Fitting a helical minibinder to an Acidianus histidine kinase

A patch of leucine, valine and methionine side chains, bordered by charged groups, poses a double problem: a binder must cover the oily surface while leaving the charges access to water or a polar partner. The target here, a histidine kinase from Acidianus or possibly one domain of it, presents such a patch, mostly on helices.

Target sequence: MSLKQFISKTPITCEPSNSIKEAASIMRKNNVSSLVLFNGKYPVGIVTERDITRAVADGIDLNKPVESIASKNVISIDSSKNVLDAAVLMKTHGIRHLLVLDGEKLIGVLSQRDISDALSVMMMEELTY

Starting binder: ESSEELRFLLFRIFKRVFRRFLRFFFEDGGGGGDDDEDDLYFLKFMLKFFKKALRKLLRALDQ

The two are predicted to dock like this:
């Protein structure tokens, strides 16, 4: 089963120069737990609620650019790959999020929870008569 | 109608157990540098195991 079947939303993005506070606001308004940092042409990072929580706990000035707390270790997978390939790639790189590309076009972001939900649904649907 | 309730409950419990396995797969074995092929085979094996187990339980409920 390909990853395209599980991409239902356009990824929510922000600029690396947006403040941490602005990034949190974007997450809240769009009801998402992560943002792709996008420089207008390429994804350059991912920031998550966990990153923002850590920044608050560490007393980081929330007016600083969100890129200062974002993960720069951005790994992508082609949308033609399947959910199992995505799971293994996340494990291999020790990451919780993958960018999903169709060619060079960013079409989505998958979390470990998204992968777990997709596998759970797939397994249950195959066994239901 | 209790059969349908048991089936629903069984799916919920099994989904929870399956999610715990996936968390283990990502966290306890994660970042270990294992061969991607070995991880893929293990994951496929566990999915097959979970499918077999759930199928047997559902069959038992239908008796």
């Amino acid at each position: 089963m390909s990853l395209k079947q599980f991409i239902s939303k356009t990824p929510i993005t922000c600029e690396p120069s947006n403040s941490i506070k602005e990034a949190a606001s974007i997450m809240r308004k769009n009801n998402v737990s992560s943002l792709v940092l996008f420089n207008g042409k390429y994804p350059v990072g991912i920031v998550t609620e966990r990153d923002i929580t850590r920044a608050v706990a560490d007393g980081i000035d929330l007016n600083k650019p969100v890129e200062s707390i974002a993960s720069k270790n951005v790994i992508s997978i082609d949308s033609s790959k399947n959910v199992l390939d995505a799971a293994v790639l996340m494990k291999t790189h020790g990451i919780r999020h993958l960018l999903v590309l169709d060619g060079e076009k960013l079409i989505g972001v998958l979390s470990q929870r998204d992968i777990s939900d997709a596998l759970s649904v797939m397994m249950m649907e195959e066994l239901t008569y | 109608e209790s059969s349908e309730e048991l089936r629903f409950l069984l799916f919920r419990i099994f989904k929870r157990v399956f999610r715990r396995f996936l968390r283990f797969f990502f966290e306890d074995g994660g970042g270990g540098g294992d061969d991607d092929e070995d991880d893929l085979y293990f994951l496929k094996f566990m999915l097959k195991f979970f499918k077999k187990a759930l199928r047997k339980l559902l069959r038992a409920l239908d008796q």

The binder has two helices and 63 residues, so every residue numbered 84 or higher below belongs to the target. All structures and outcomes are computed, and none has been checked by experiment. Each variant is made from and compared with the parent, the best design so far.

The first variant swaps K to I at position 15, F to H at 18, L to F at 22 and E to N at 27, all in the first helix. F18 rests on target L119, S120 and M123, and L22 on S116 and L119, while K15 and E27 only graze the target. The variant is predicted to bind much more weakly, and no reliable pose emerges. A polar ring at 18 or crowding at 22 could be responsible, but the swaps cannot be separated.

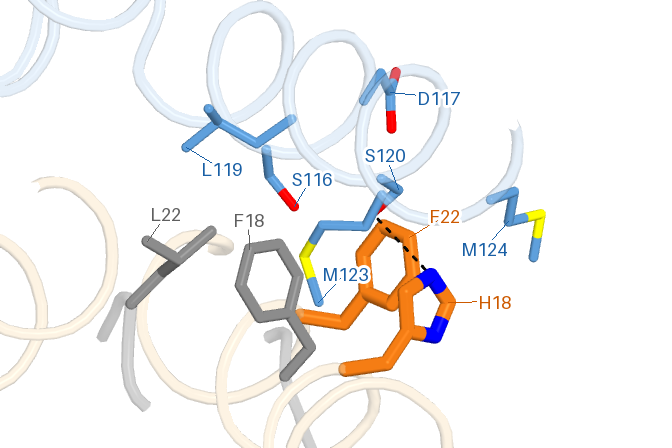
F to H at position 18 and L to F at 22 near target S116, L119, S120 and M123, with old side chains gray, new ones orange and target residues blue. Here and below, any dashes link polar atoms that lie close in one sampled model; some don't hold up in repeat predictions, and the text doesn't count them.

In the second helix, D36 touches target V88 and hydrogen bonds to T92. Swapping D to E at position 36 leaves predicted binding about the same. The longer acid touches both residues without the hydrogen bond, suggesting that the bond contributes little.

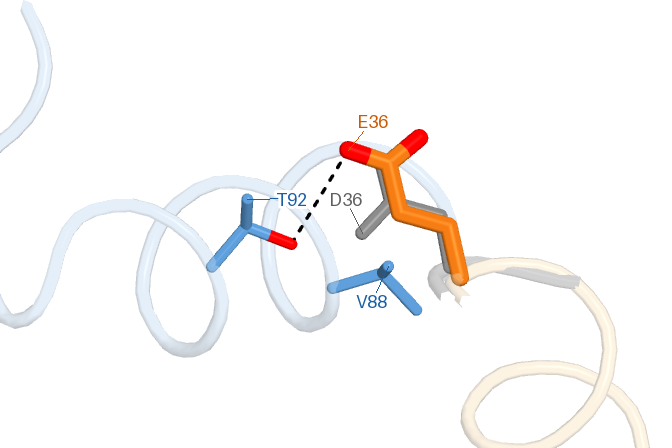
D to E at position 36, beside target V88 and T92.

R to I at position 55 replaces an arginine lying against target L127. The variant is level with the parent by the score. Isoleucine also meets L127, presumably supplying the nonpolar surface that the arginine stem offers.

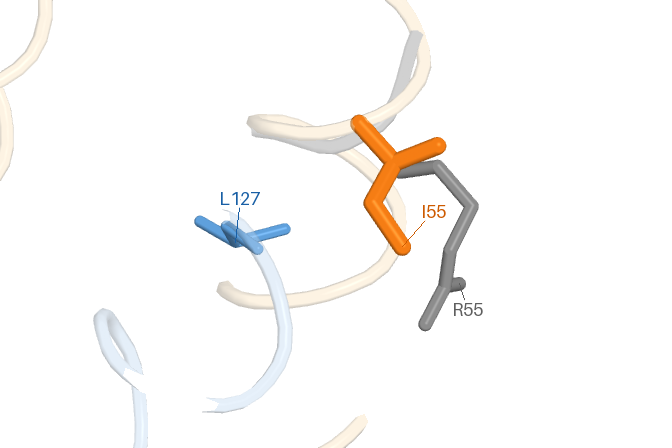
R to I at position 55, beside target L127.

F to Y at position 25 adds a hydroxyl to a ring that sits on target A87 and K91. Expected binding hardly changes. Tyrosine keeps these contacts and the backbone hydrogen bond to K91, so the hydroxyl appears tolerated, although binder F26 loses touch with M90 and I115.

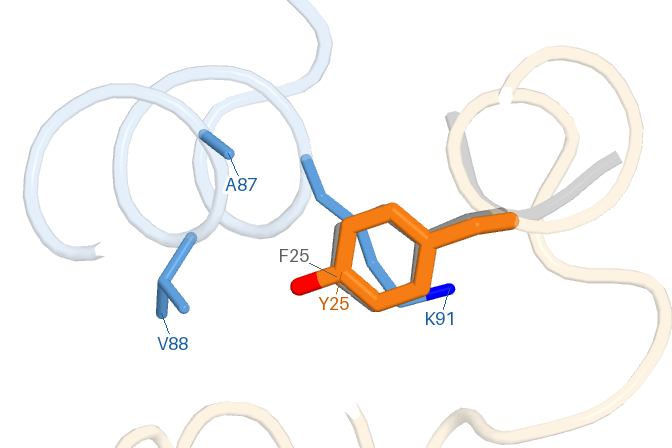
F to Y at position 25, near target A87, V88 and K91.

The next variant combines K to R at position 15, F to L at 26, D to A at 36 and K to Y at 51. F26 nestles among target A87, M90, Q112 and I115, while K51 touches M123 and L127 and forms a salt bridge with E126. K15 skims S120 and M124, and D36 meets V88 and T92. The combination underperforms badly in silico and cannot be placed with confidence. Losing the ring at 26 or the salt bridge is a plausible cause, though neither is isolated.

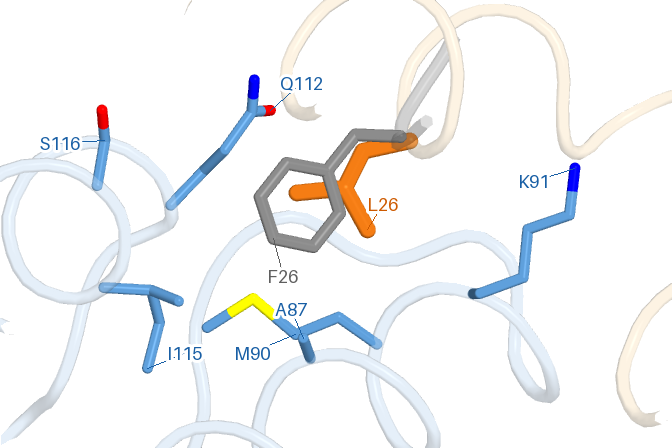
F to L at position 26, among target A87, M90, Q112 and I115.

L to M at position 47 comes with F to H at 50. In the parent, L47 contacts target L84 and F50 contacts M123. This variant is predicted to bind more tightly and becomes the parent. M47 now reaches L119 and M123, while H50 stays on M123. Flexible methionine may fit this nonpolar surface better, but the credit belongs to the pair.

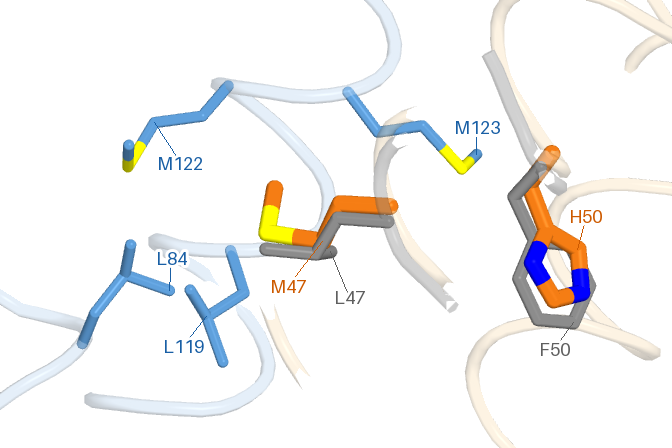
L to M at position 47 and F to H at 50, near target L84, L119, M122 and M123.

K to S at position 51 shortens the lysine that touches target M123 and pairs with E126. The result is expected to be a much weaker binder, and its pose is uncertain. This parent seems to depend on the lysine's charge or reach.

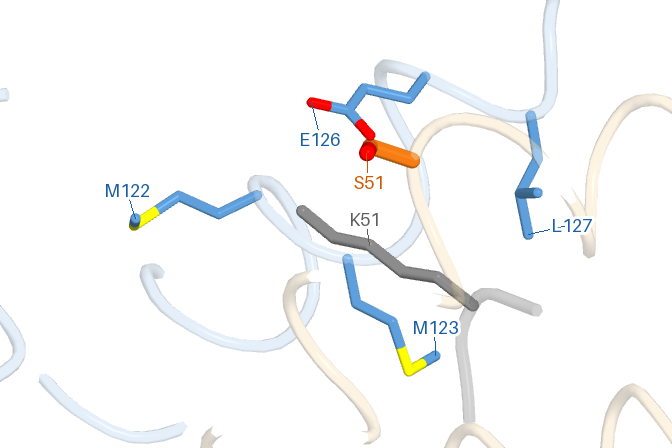
K to S at position 51, overlaid on the parent's pose near target M123 and E126.

Another variant swaps R to L at position 7, F to L at 18, L to Q at 40 and M to I at 47. R7 has no lasting target contact, F18 and M47 both cover L119 and M123, and L40 lies on L84 and V88. It is far inferior by the score, with no dependable pose. Reshaping or adding polarity to these nonpolar contacts probably spoils the fit, though no single swap can be blamed.

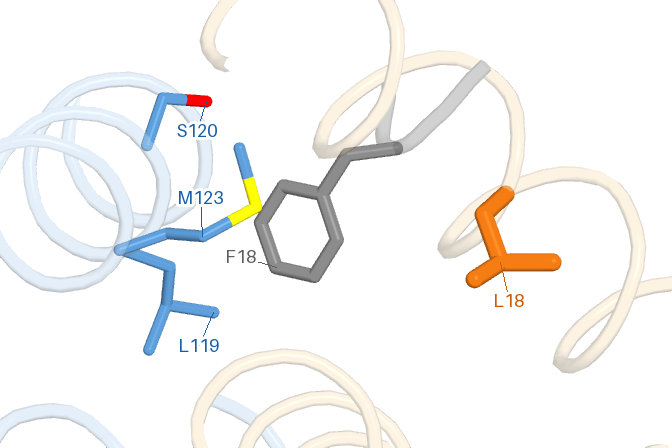
F to L at position 18, overlaid on the parent's pose near target L119, S120 and M123.

L to M at position 43 alters a side chain resting on target L84. The variant is predicted to bind worse. Methionine still meets L84, but binder H50 loses M123, so branched leucine may hold the second helix in a better position.

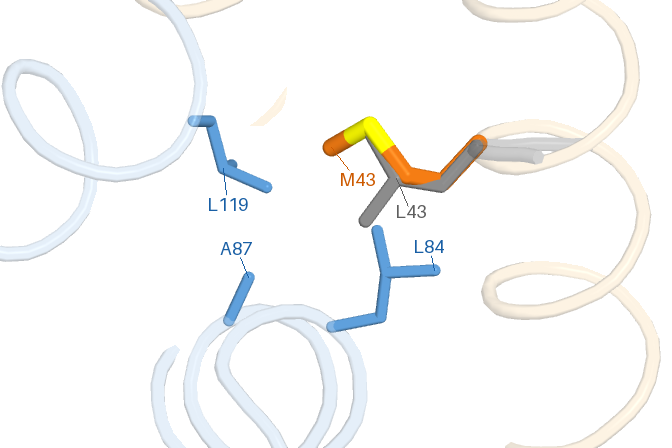
L to M at position 43, near target L84, A87 and L119.

G to N at position 30, a loop site without steady target contact, is paired with K to S at 51, which removes the lysine beside M123 and E126. Predicted binding is much weaker, and the complex has no trustworthy arrangement. The serine alone has the same effect in this parent, making it the likely cause.

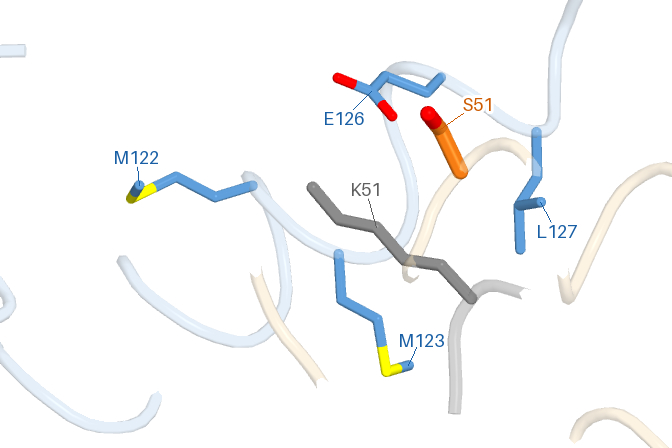
K to S at position 51, laid onto the parent's pose beside target M122, M123, E126 and L127.

The following variant swaps V to S at position 17, G to N at 30, Y to A at 41 and K to R at 48. None of the old residues consistently touches the target. It outperforms the parent in silico, and all four swaps are carried forward. N30 brushes target K91 and the others still make no steady contact, so the contacts do not explain the gain.

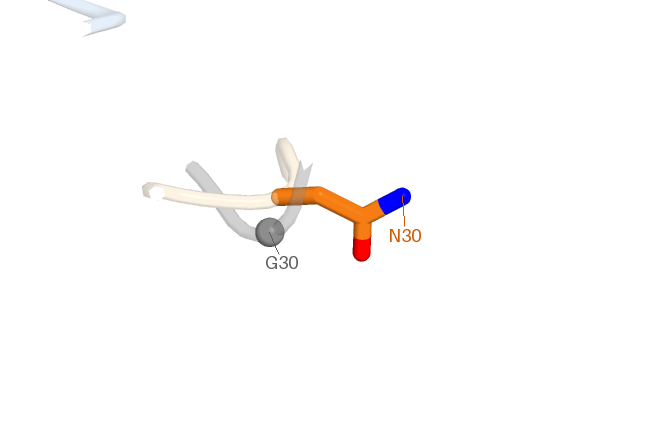
G to N at position 30, with no target residue near enough to draw.

F to R at position 11 replaces a ring lying on target M124. The variant is superior by the score and becomes the parent. Arginine only grazes M124, binder K51 loses its salt bridge to E126, and R55 leaves L127. These losses do not account for an improvement, although a charged residue may suit a partly exposed position.

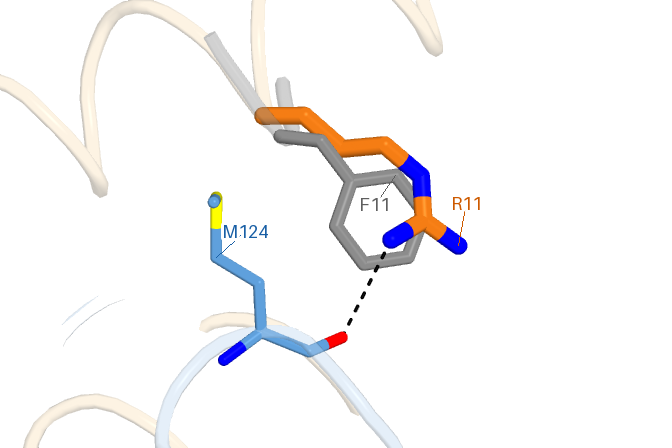
F to R at position 11, beside target M124.

D to S at position 36 trims the residue that touches target V88 and hydrogen bonds to T92. The prediction is essentially unchanged. Serine scarcely reaches either, again suggesting that these contacts are dispensable.

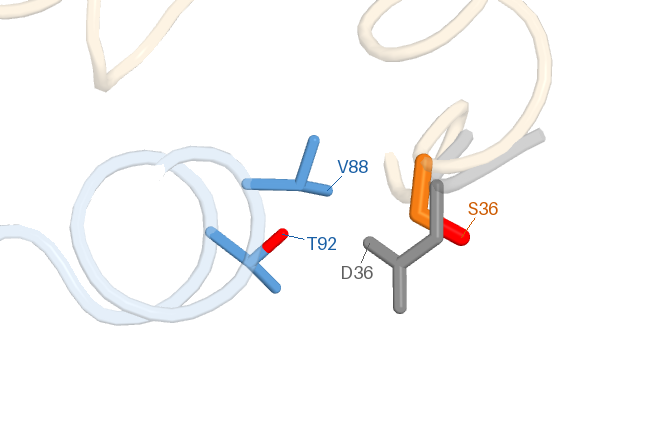
D to S at position 36, beside target V88 and T92.

F to E at position 25 puts an acid in place of the ring on target A87 and K91. This variant is predicted to bind far more weakly and has no reliable pose. Since tyrosine is tolerated in an earlier parent, the site probably wants a ring against the lysine's hydrocarbon stem more than an opposite charge.

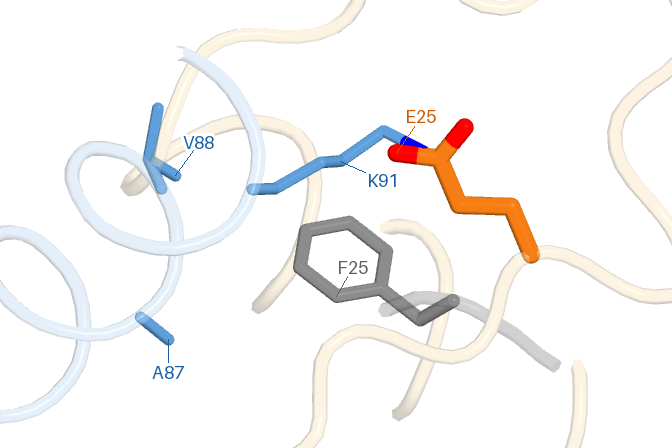
F to E at position 25, overlaid on the parent's pose near target A87, V88 and K91.

D to E at position 34 accompanies D to L at 36. Loop residue D34 brushes target K91, and D36 meets V88 and T92. The pair performs like the parent in silico. E34 makes no steady contact, while L36 lies against V88 and T92, where extra nonpolar surface apparently adds little.

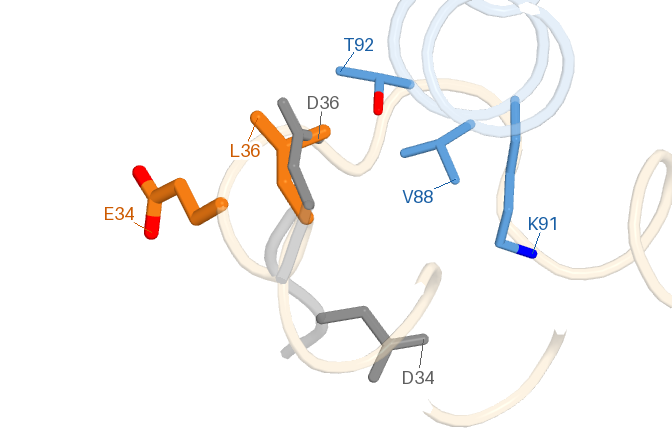
D to E at position 34 and D to L at 36, near target V88, K91 and T92.

D to H at position 36 brings a ring to the same spot by target V88 and T92. Expected binding is again similar. Histidine keeps only V88, consistent with a permissive position.

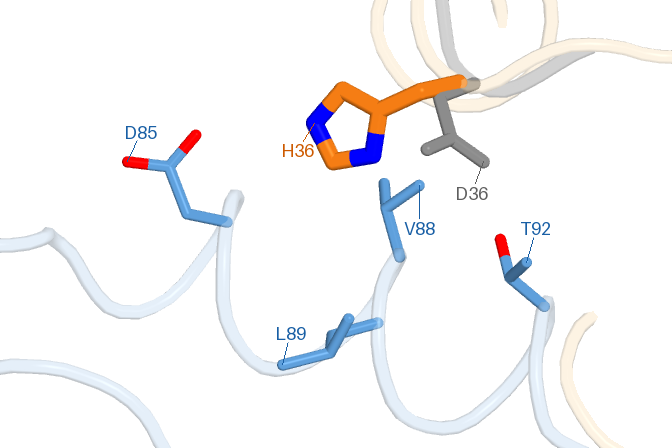
D to H at position 36, near target D85, V88, L89 and T92.

F to W at position 14 enlarges a ring that, in this parent, only skims target M123. The variant is expected to be a far weaker binder. Tryptophan reaches M123, M124 and L127, and binder K51 regains its salt bridge, but M47 loses M122, H50 loses M123 and L54 loses M124. The bulky ring may gain its contacts by displacing the second helix.

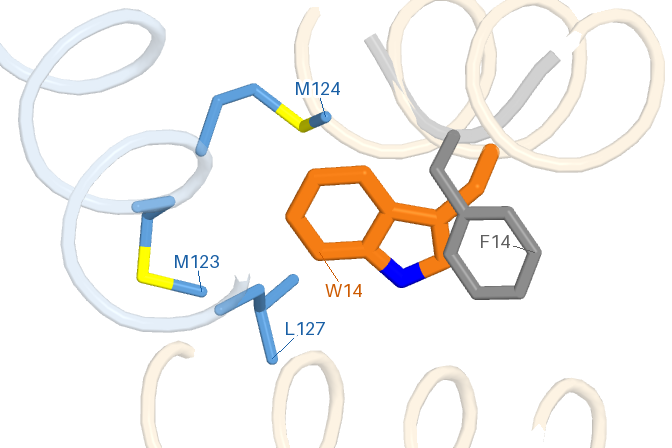
F to W at position 14, near target M123, M124 and L127.

K to S at position 51 is now made in a parent whose lysine touches target M123 and hydrogen bonds to the backbone of M122, with no salt bridge. The variant is predicted to bind better and is kept. Serine contacts M123 and hydrogen bonds to its backbone. With the E126 pairing already gone, shortening the side chain probably costs little and permits a close polar contact.

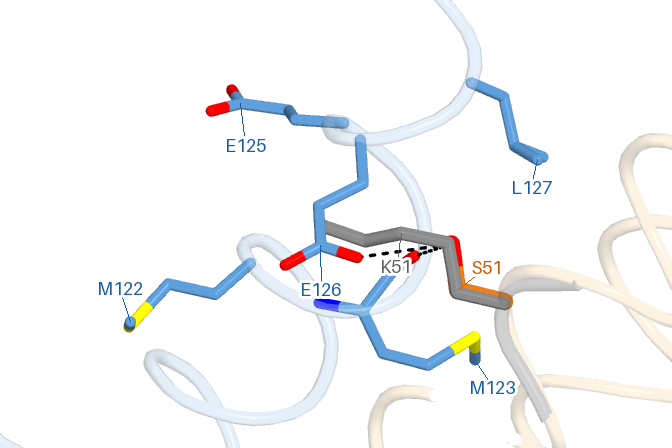
K to S at position 51, near target M122, M123 and E126.

This last variant is the best overall and is predicted to bind far more tightly than the start. It carries R11, S17, N30, A41, M47, R48, H50 and S51.

Final binder: ESSEELRFLLRRIFKRSFRRFLRFFFEDGNGGGDDDEDDLAFLKFMMRFHSKALRKLLRALDQ

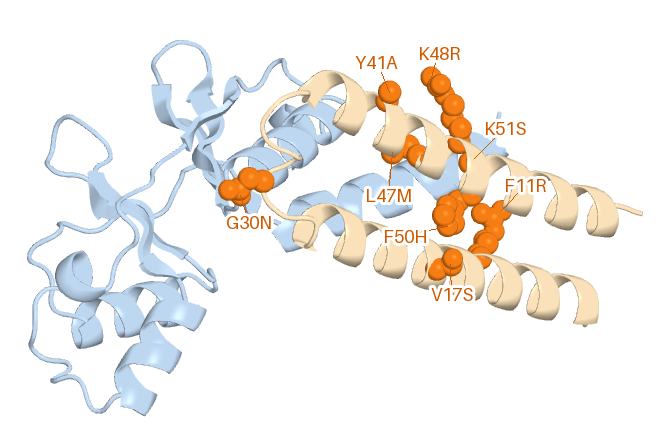
The final complex, with the target pale blue, the binder pale orange and side chains that differ from the start as orange spheres.

The predictions favor a binder with a nonpolar center. F18, L22 and M47 cover target L119 and its neighbors, L40 and L43 cover L84, and F25 and F26 lie on A87 and K91. Single swaps support an aromatic ring at 25 and leucine over methionine at 43, whereas the evidence for the other central positions comes from combined swaps. Around this center, binder R19 pairs with target D117, H50 meets M123, arginine is preferred to phenylalanine at 11, and position 36 accepts varied side chains.

The predictions disfavor an acid at 25 and tryptophan at 14, despite the latter's added contacts. At 51 they favor lysine over serine while it pairs with target E126, and serine in the later design where that pairing is absent.